# Mutating a nanobody against a gar cystatin domain-containing protein

Target, a cystatin domain-containing protein from Lepisosteidae: APEPISTSDPGARHAADFAMQVHNELSKNEYAFRIIRIESASFEMFPPSRVEYFLTAEVGRTVCRNEQGLNPSGCALQSGADAKTVVCRFVVLAVPNSSVPSHLLEDQCQ

Starting nanobody, numbered sequentially along the chain: QVQLVESGGGLVQPGGSLRLSCAASGSISDSKPLGWYRQAPGKQRELVAHIIGERLTFYADSVKGRFTISRDNAKNTVYLQMNSLKPEDTAVYYCNEQPHRTSSSSSRYDEDYVSWGQGTQVTVSS

Predicted starting complex, target first:
Amino acid sequence: APEPISTSDPGARHAADFAMQVHNELSKNEYAFRIIRIESASFEMFPPSRVEYFLTAEVGRTVCRNEQGLNPSGCALQSGADAKTVVCRFVVLAVPNSSVPSHLLEDQCQ
Amino acid sequence: QVQLVESGGGLVQPGGSLRLSCAASGSISDSKPLGWYRQAPGKQRELVAHIIGERLTFYADSVKGRFTISRDNAKNTVYLQMNSLKPEDTAVYYCNEQPHRTSSSSSRYDEDYVSWGQGTQVTVSS
């Protein structure tokens, strides 16, 4: 069963950032979304080396267009009548200390 | 189910360039993340680059600025353009899909990914 961890955990933060990048690429939204805050984080170990991160994050639409190579973390959120925030659930597979890339297993936004 | 065949390796001098190709037996146009990996003798296989969707790319620190991954959906092919090659880049290069969860009901995952092909040898020497 997944066990809670700090939302400031470096692994959880890296997983959330990865998930956000993949979400923006695959969703084809006109404007990029960014993480406003990680609401909860938990993880599950799958010996010998795999970790799954389970994340709930509030994400918001930014003023930056959703373009190749954009890092949305530096983009201002849209505000006022244009503000849009949603809560997303991400599940990320990571294999620490390995050349295996992370994998976004689940991407569910309200 | 998609078969991937690597090609384009060879012998080059330091500073040279090569372009590797990963030809797929089926469509790769939509979403299947594909990666290039390399393995030198006696070393672990390491991620070199992968591409997700049409344009999201990730690179190992050792190759950033020198290697470029791209895809050509009309040809069902993913490329790795390797510039400014160094002796340290000598390895067998492999193309593969991202790992899949082997079972949602299992408490374990295989460490091994989908079966690896033969790869393509890149040798950088003077």
């Amino acid at each position: 069963a997944p066990e809670p961890i700090s939302t400031s955990d470096p692994g959880a933060r890296h997983a959330a950032d990865f998930a956000m990048q993949v979400h923006n690429e695959l969703s084809k939204n006109e404007y990029a979304f960014r993480i406003i805050r990680i609401e909860s984080a938990s993880f599950e170990m799958f010996p010998p080396s795999r970790v799954e991160y389970f994340l709930t994050a509030e994400v918001g639409r930014t003023v930056c267009r959703n373009e190749q190579g954009l890092n949305p973390s530096g983009c201002a959120l849209q505000s006022g009548a244009d503000a849009k925030t949603v809560v997303c659930r991400f599940v990320v597979l990571a294999v620490p200390n390995s050349s295996v890339p992370s994998h976004l297993l689940e991407d569910q936004c309200q | 189910q998609v078969q991937l065949v690597e090609s384009g390796g060879g012998l080059v001098q330091p500073g040279g360039s090569l372009r590797l190709s990963c030809a797929a037996s089926g469509s790769i146009s939509d979403s299947k993340p594909l990666g290039w990996y390399r393995q030198a003798p006696g070393k672990q296989r390491e991620l070199v680059a992968h591409i997700i969707g049409e344009r999201l790319t990730f690179y190992a620190d050792s190759v950033k600025g020198r290697f470029t991954i791209s895809r050509d959906n009309a040809k069902n092919t993913v490329y790795l353009q390797m510039n400014s090659l160094k002796p340290e880049d000598t390895a067998v290069y492999y193309c593969n899909e991202q790992p899949h969860r082997t079972s949602s009901s299992s408490s374990r995952y295989d460490e091994d990914y989908v079966s690896w092909g033969q790869g393509t040898q890149v040798t950088v020497s003077s």

All structures and effects on binding were computed, not measured.

## L56V/S107N

In the binder's CDR2 loop, Leu56 rested against target helix residues Gln21, Val22 and Glu25. Ser107, in CDR3, had no consistent partner. L56V/S107N was expected to weaken the complex, so the starting design remained the parent sequence. No reliable binding arrangement emerged; perhaps shorter valine fitted the helix less well.

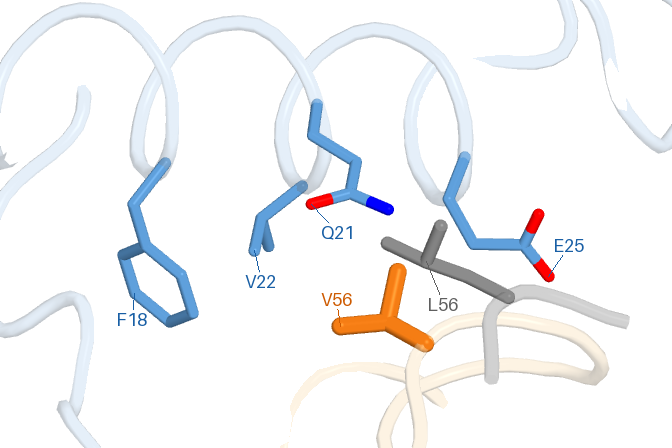
L56V near target Gln21, Val22 and Glu25, with the old side chain gray, the new orange and target residues blue. In every panel, a dashed line is a polar contact in that particular model; the description keeps to bonds found in a majority of the models.

## L56V/Q98A/R101W/Y113F

Besides Leu56's helix contact, binder Gln98 touched target His103, and binder Arg101 formed a salt bridge with target Glu52. The binder's Tyr113 was unengaged. This mutant was predicted to bind more loosely and was dropped. Its placement was uncertain, but tryptophan cannot replace arginine's charge.

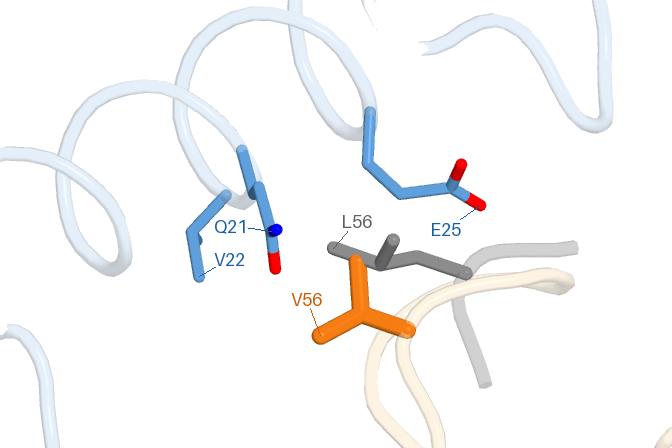
L56V beside target Gln21, Val22 and Glu25.

## L56G/P99L

Helix-facing binder Leu56 changed together with Pro99, which grazed target Leu93 and His103. With L56G/P99L, computed binding came out much weaker than for the parent sequence. The mutant had no dependable orientation. Glycine removes the side chain and loosens the backbone, either of which could have hurt.

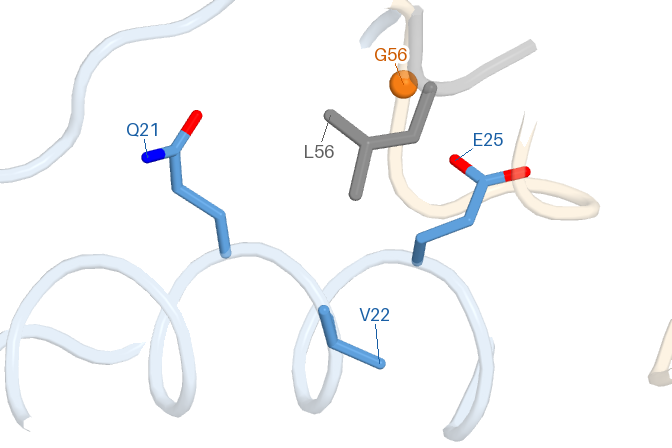
L56G overlaid on the parent's pose, near target Gln21, Val22 and Glu25.

## G53T/R55Y/F58L/E111R

Binder Arg55 made a salt bridge and backbone hydrogen bond with target Glu25, while binder Phe58 lay against target Phe18 and Gln21. The binder's Gly53 brushed the helix, and its Glu111 brushed target Arg50. Versus the parent sequence, this was predicted to be a far weaker binder. Its contacts were unresolved, though losing a charge pair and an aromatic ring plausibly contributed.

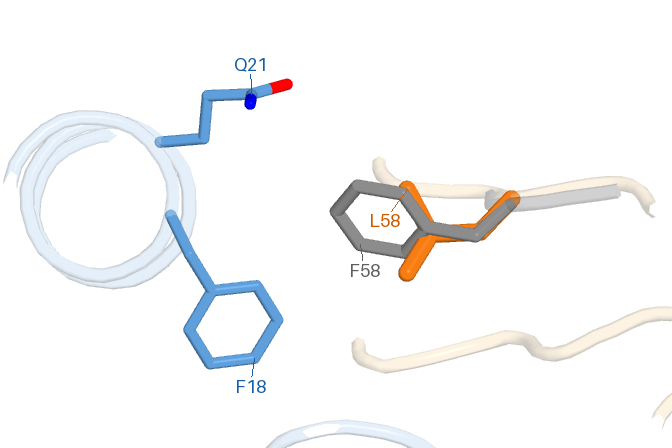
F58L overlaid on the parent's pose, near target Phe18 and Gln21.

## R55L/F58R/R101G/D110Y

Binder Arg55 and Arg101 paired with target Glu25 and Glu52, binder Phe58 met target Phe18, and binder Asp110 skimmed target Arg50. Put simply, the modelled mutant stuck far less tightly. It could not be placed reliably, possibly because two salt bridges were removed and a charge replaced a hydrophobic ring.

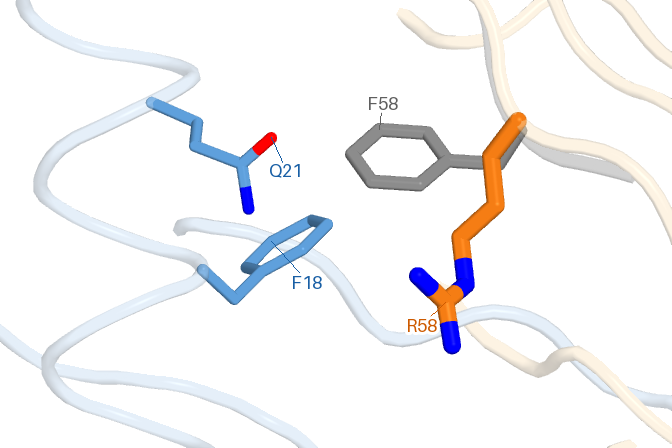
F58R overlaid on the parent's pose, near target Phe18 and Gln21.

## E54D/L56D/P99G/Y113F

Binder Glu54 formed a salt bridge with target Lys28, and binder Leu56 covered the helix; the other two positions made little contact. Basically, these mutations pushed predicted binding sharply downward. The geometry was unclear, but aspartate at binder position 56 may have repelled target Glu25.

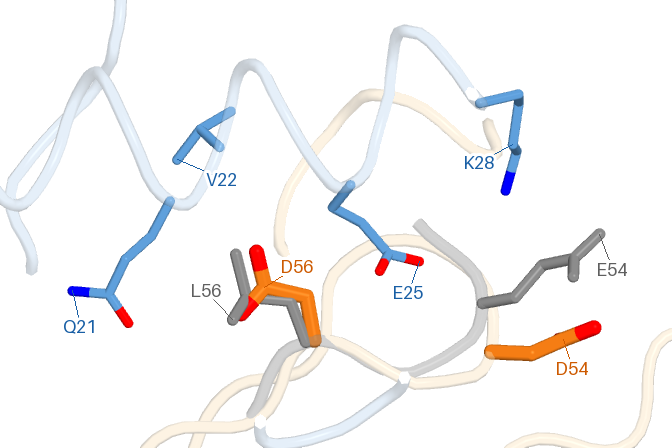
L56D/E54D overlaid on the parent's pose, near target Val22, Glu25 and Lys28.

## R101G/Y109F

Binder Arg101 paired with target Glu52, and binder Tyr109 leaned on target Arg50. R101G/Y109F was expected to weaken the complex. No trustworthy structure resulted. Since phenylalanine keeps tyrosine's ring, the lost charge seemed the likelier cause, although neither mutation was tested alone.

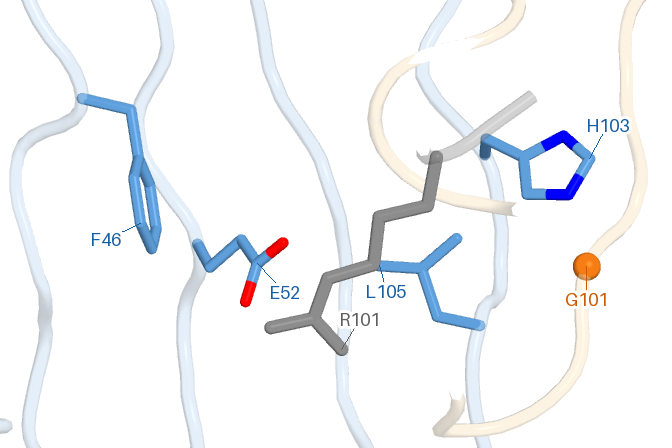
R101G overlaid on the parent's pose, near target Phe46, Glu52 and Leu105.

## L56I/S107T/Y109R/Y113N

Of these binder residues, only Leu56 and Tyr109 had steady partners: the target's helix and Arg50, respectively. The prediction for this mutant was looser binding, with no settled orientation. Isoleucine's different branching may have fitted poorly, and the new arginine may have repelled target Arg50.

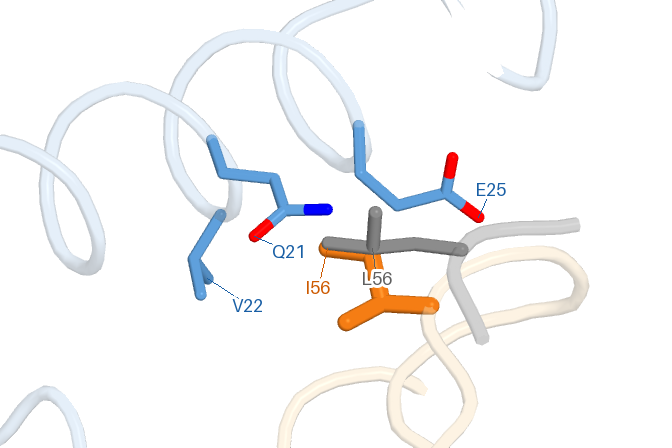
L56I beside target Gln21, Val22 and Glu25.

## G53T/Y109F/E111F/Y113E

Binder Gly53 grazed target Glu25 and Leu26, while binder Tyr109 and, faintly, Glu111 met target Arg50. With all four mutations, computed binding came out far weaker. New contacts could not be assigned; threonine might have crowded CDR2, and E111F removed a charge complementary to the target's arginine.

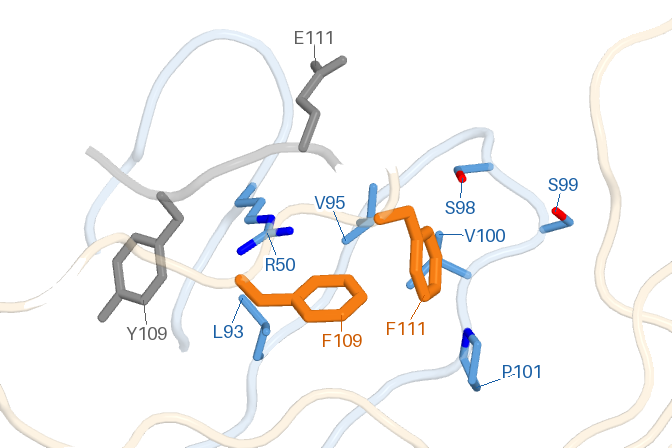
Y109F/E111F overlaid on the parent's pose, near target Arg50, Leu93 and Val95.

## I52N/R55Y/D110N/Y113K

Binder Ile52 nestled against target Val22 and Leu26, and binder Arg55 held target Glu25. The two CDR3 positions hardly participated. In short, the mutant was predicted to stick much less tightly, leaving the parent sequence unchanged. Its placement was unreliable, but polar asparagine probably suited that hydrophobic patch poorly.

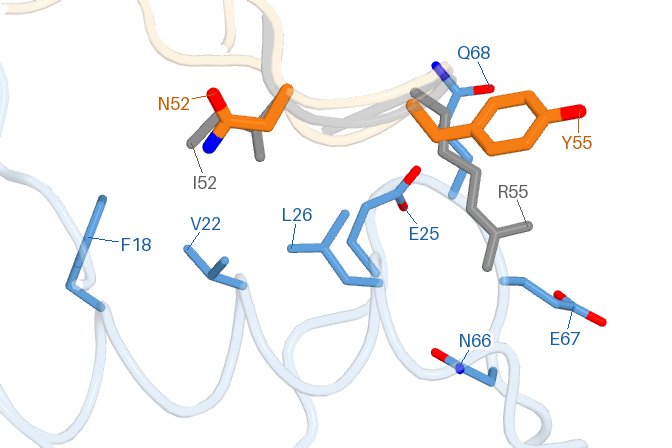
R55Y/I52N overlaid on the parent's pose, near target Val22, Glu25 and Leu26.

## S31K/P33F/H100R/D110S

The binder's Ser31 and Pro33, in CDR1, and His100 lacked steady contacts, while its Asp110 skimmed target Arg50. These mutations pushed predicted binding upward, and all four entered the parent sequence.

The new Phe33 reached target Phe18, Val22, His103 and Leu104, and binder His50 gained contact with target His103. Binder Lys31 only grazed target Leu26; the other two new residues found no steady partner. A ring bridging the target's helix and strand was a plausible explanation, though P33F was not isolated.

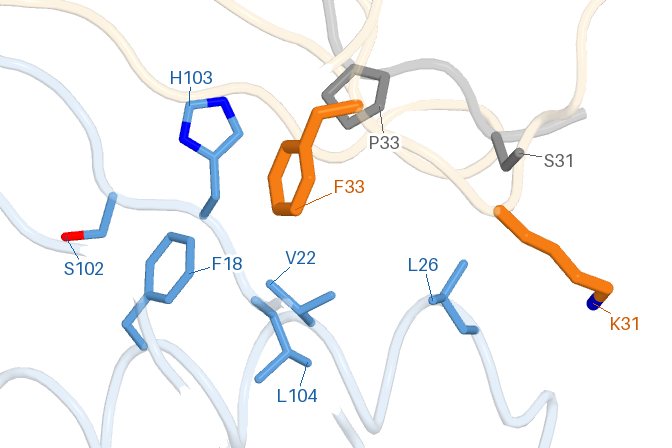
P33F/S31K among target Phe18, Val22, Leu26, His103 and Leu104.

## F33I/Y109T

Binder Phe33 spanned helix and strand, and binder Tyr109 now touched target Leu105. Versus the new parent sequence, F33I/Y109T was modelled as a much weaker binder. Neither replacement kept steady contact, and binder His50 and Asp61 lost hydrogen bonds to target Ser102 and Ser99. The smaller side chains probably could not reach across.

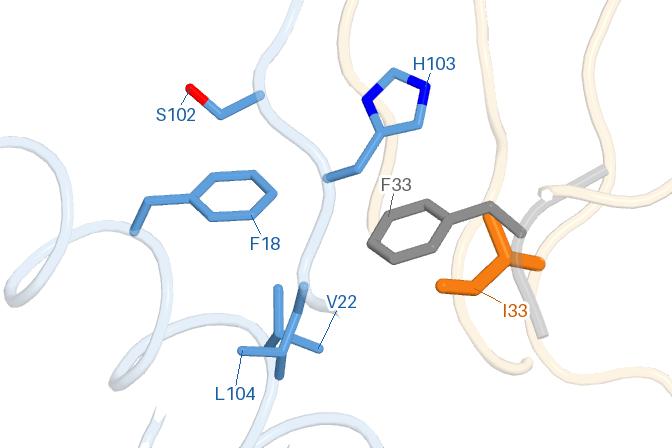
F33I near target Phe18, Val22 and His103.

## R55T/L56R/Y59F/Y109F

Binder Arg55 and Leu56 gripped the helix around target Glu25. Binder Tyr59 brushed target Ser99 and Pro101, and binder Tyr109 met target Leu105. Put simply, the mutant was expected to stick far less tightly. No convincing arrangement appeared; moving the arginine one position along may have spoiled both polar and hydrophobic contacts.

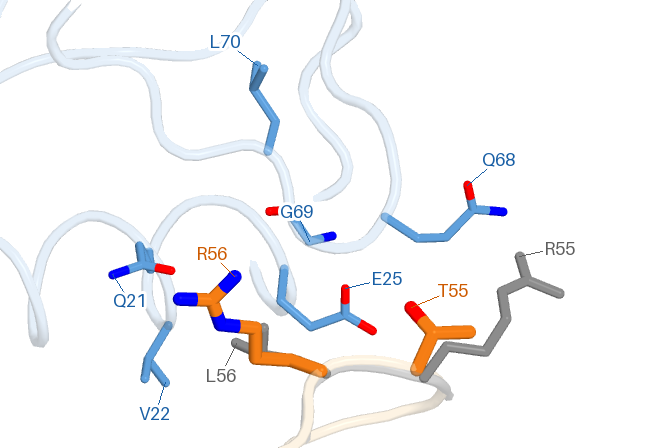
L56R/R55T overlaid on the parent's pose, near target Val22, Glu25 and Gln68.

## G53Q/F58L

Binder Gly53 lightly touched target Glu25 and Leu26, while binder Phe58 contacted target Phe18, Val22 and Pro101. Basically, G53Q/F58L drove computed binding steeply downward and left the pose uncertain. Added bulk at 53, the missing ring at 58, or both could have been responsible.

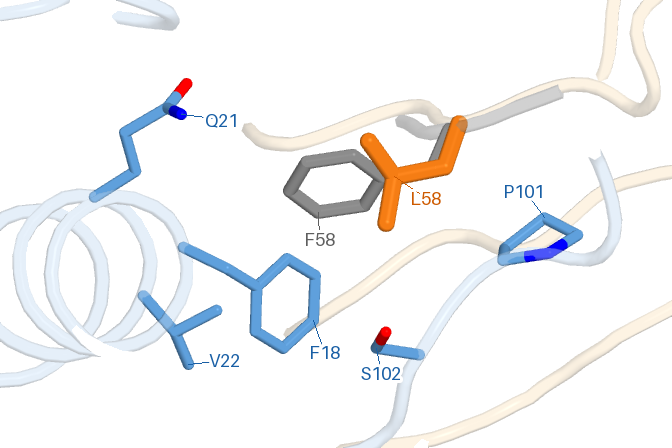
F58L overlaid on the parent's pose, near target Phe18, Val22 and Pro101.

## I52M/R55K/S107Y/R108N

Binder Ile52 and Arg55 lay along the target helix, while binder Ser107 and, marginally, Arg108 touched target Phe46. These mutations were expected to weaken the complex greatly. The CDR2 changes were chemically conservative, and without a reliable structure the contacts did not explain the loss.

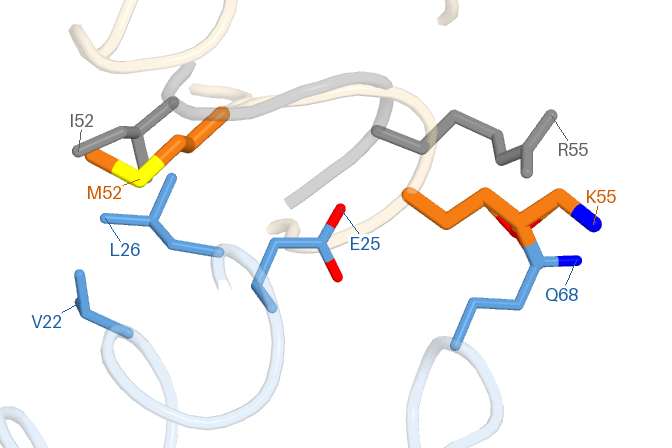
R55K/I52M beside target Val22, Glu25, Leu26 and Gln68.

## I52V/P99R

Binder Ile52 sat against target Val22 and Leu26, and binder Pro99 against target His103. This mutant was predicted to bind more tightly and became the parent sequence.

Binder Val52 kept both hydrophobic partners, and Arg99 made a backbone hydrogen bond to target His103. Binder His50 traded packing against target Pro101 and His103 for contact with Ser102 and a hydrogen bond to Pro101's backbone. In the binder's framework, Leu47 left target Pro101 and Gln44 gained a hydrogen bond to target Ser49. Replacing proline frees a backbone NH, which may have helped, though valine could also have contributed.

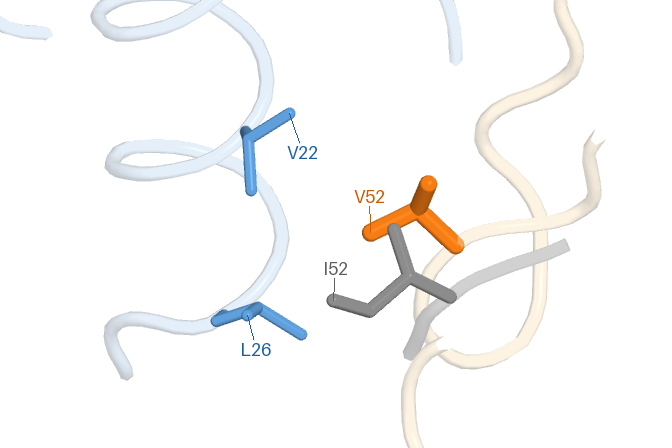
I52V against target Val22 and Leu26.

## F33L/H50S/G53L/L56Y

Binder Phe33 touched target Val22, Leu26 and His103, and binder His50 hydrogen-bonded to the target backbone at Pro101 and Ser102. Binder Gly53 and Leu56 faced the helix. With these mutations, predicted binding came out far weaker. No clear placement survived; shrinking two residues while enlarging two others probably spoiled the fit.

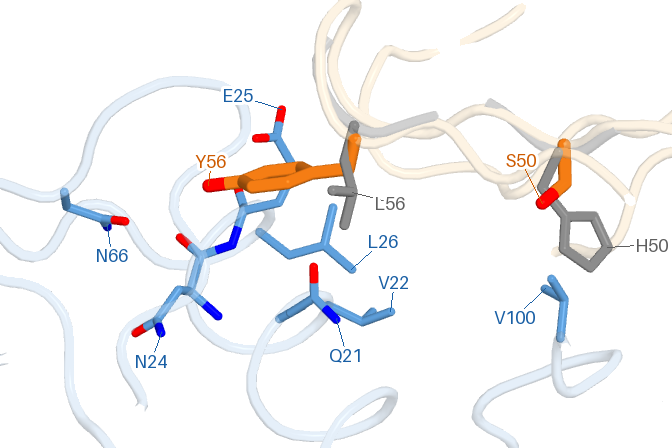
L56Y/H50S overlaid on the parent's pose, near target Gln21, Glu25 and Val100.

## F58Y/Y59R/R100F/R108N

Binder Phe58 touched target Phe18, Gln21, Val22 and Val100, the last also grazed by binder Tyr59. Binder Arg100 and Arg108 now formed salt bridges with target Asp107 and Glu44. Versus the parent sequence, this was predicted to be the weaker binder, and it was dropped.

The nanobody shifted. Its Tyr58 hydrogen-bonded to target Gln21, its Phe100 spread over target Leu26 and Leu104 through Asp107, and its Asn108 met target Leu105. Those gains apparently did not offset losing both salt bridges and binder Phe33's contact with target His103.

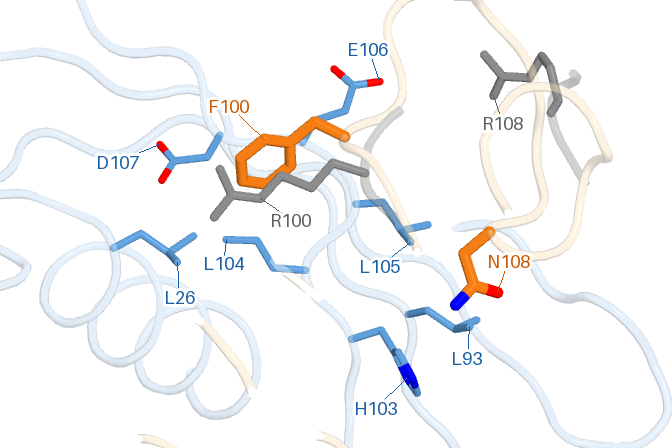
R100F/R108N near target Leu26, Leu105 and Asp107.

## What this target wants from a binder

The best design carried S31K/P33F/I52V/P99R/H100R/D110S and was predicted to bind far better than the start, with a confidently modelled interface.

Final sequence: QVQLVESGGGLVQPGGSLRLSCAASGSISDKKFLGWYRQAPGKQRELVAHIVGERLTFYADSVKGRFTISRDNAKNTVYLQMNSLKPEDTAVYYCNEQRRRTSSSSSRYSEDYVSWGQGTQVTVSS

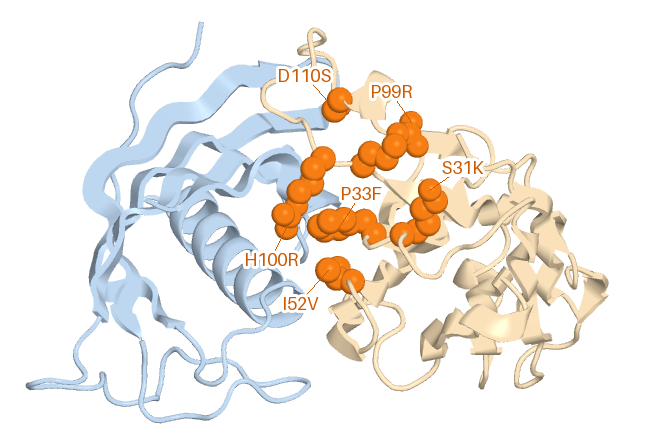
The final complex, with the target pale blue, the binder pale orange and mutated side chains as orange spheres.

The predictions favored hydrophobic cover for target Phe18, Val22 and Leu26, supplied by binder phenylalanines at 33 and 58, valine at 52 and leucine at 56. They also favored hydrogen bonds from binder His50, Gln98 and the backbone at 99 to target Pro101 through His103.

Around that core, the preferred design matched charges: binder Arg55 with target Glu25, Arg100 with target Asp107, Arg101 with target Glu52 and Glu106, Arg108 with target Glu44, and Glu111 with target Arg50.

Because mutations always came in groups, individual preferences remained inferences. Still, the predictions argued against replacing binder Leu56, enlarging Gly53, removing the rings at 33 and 58, or giving up the salt-bridging arginines.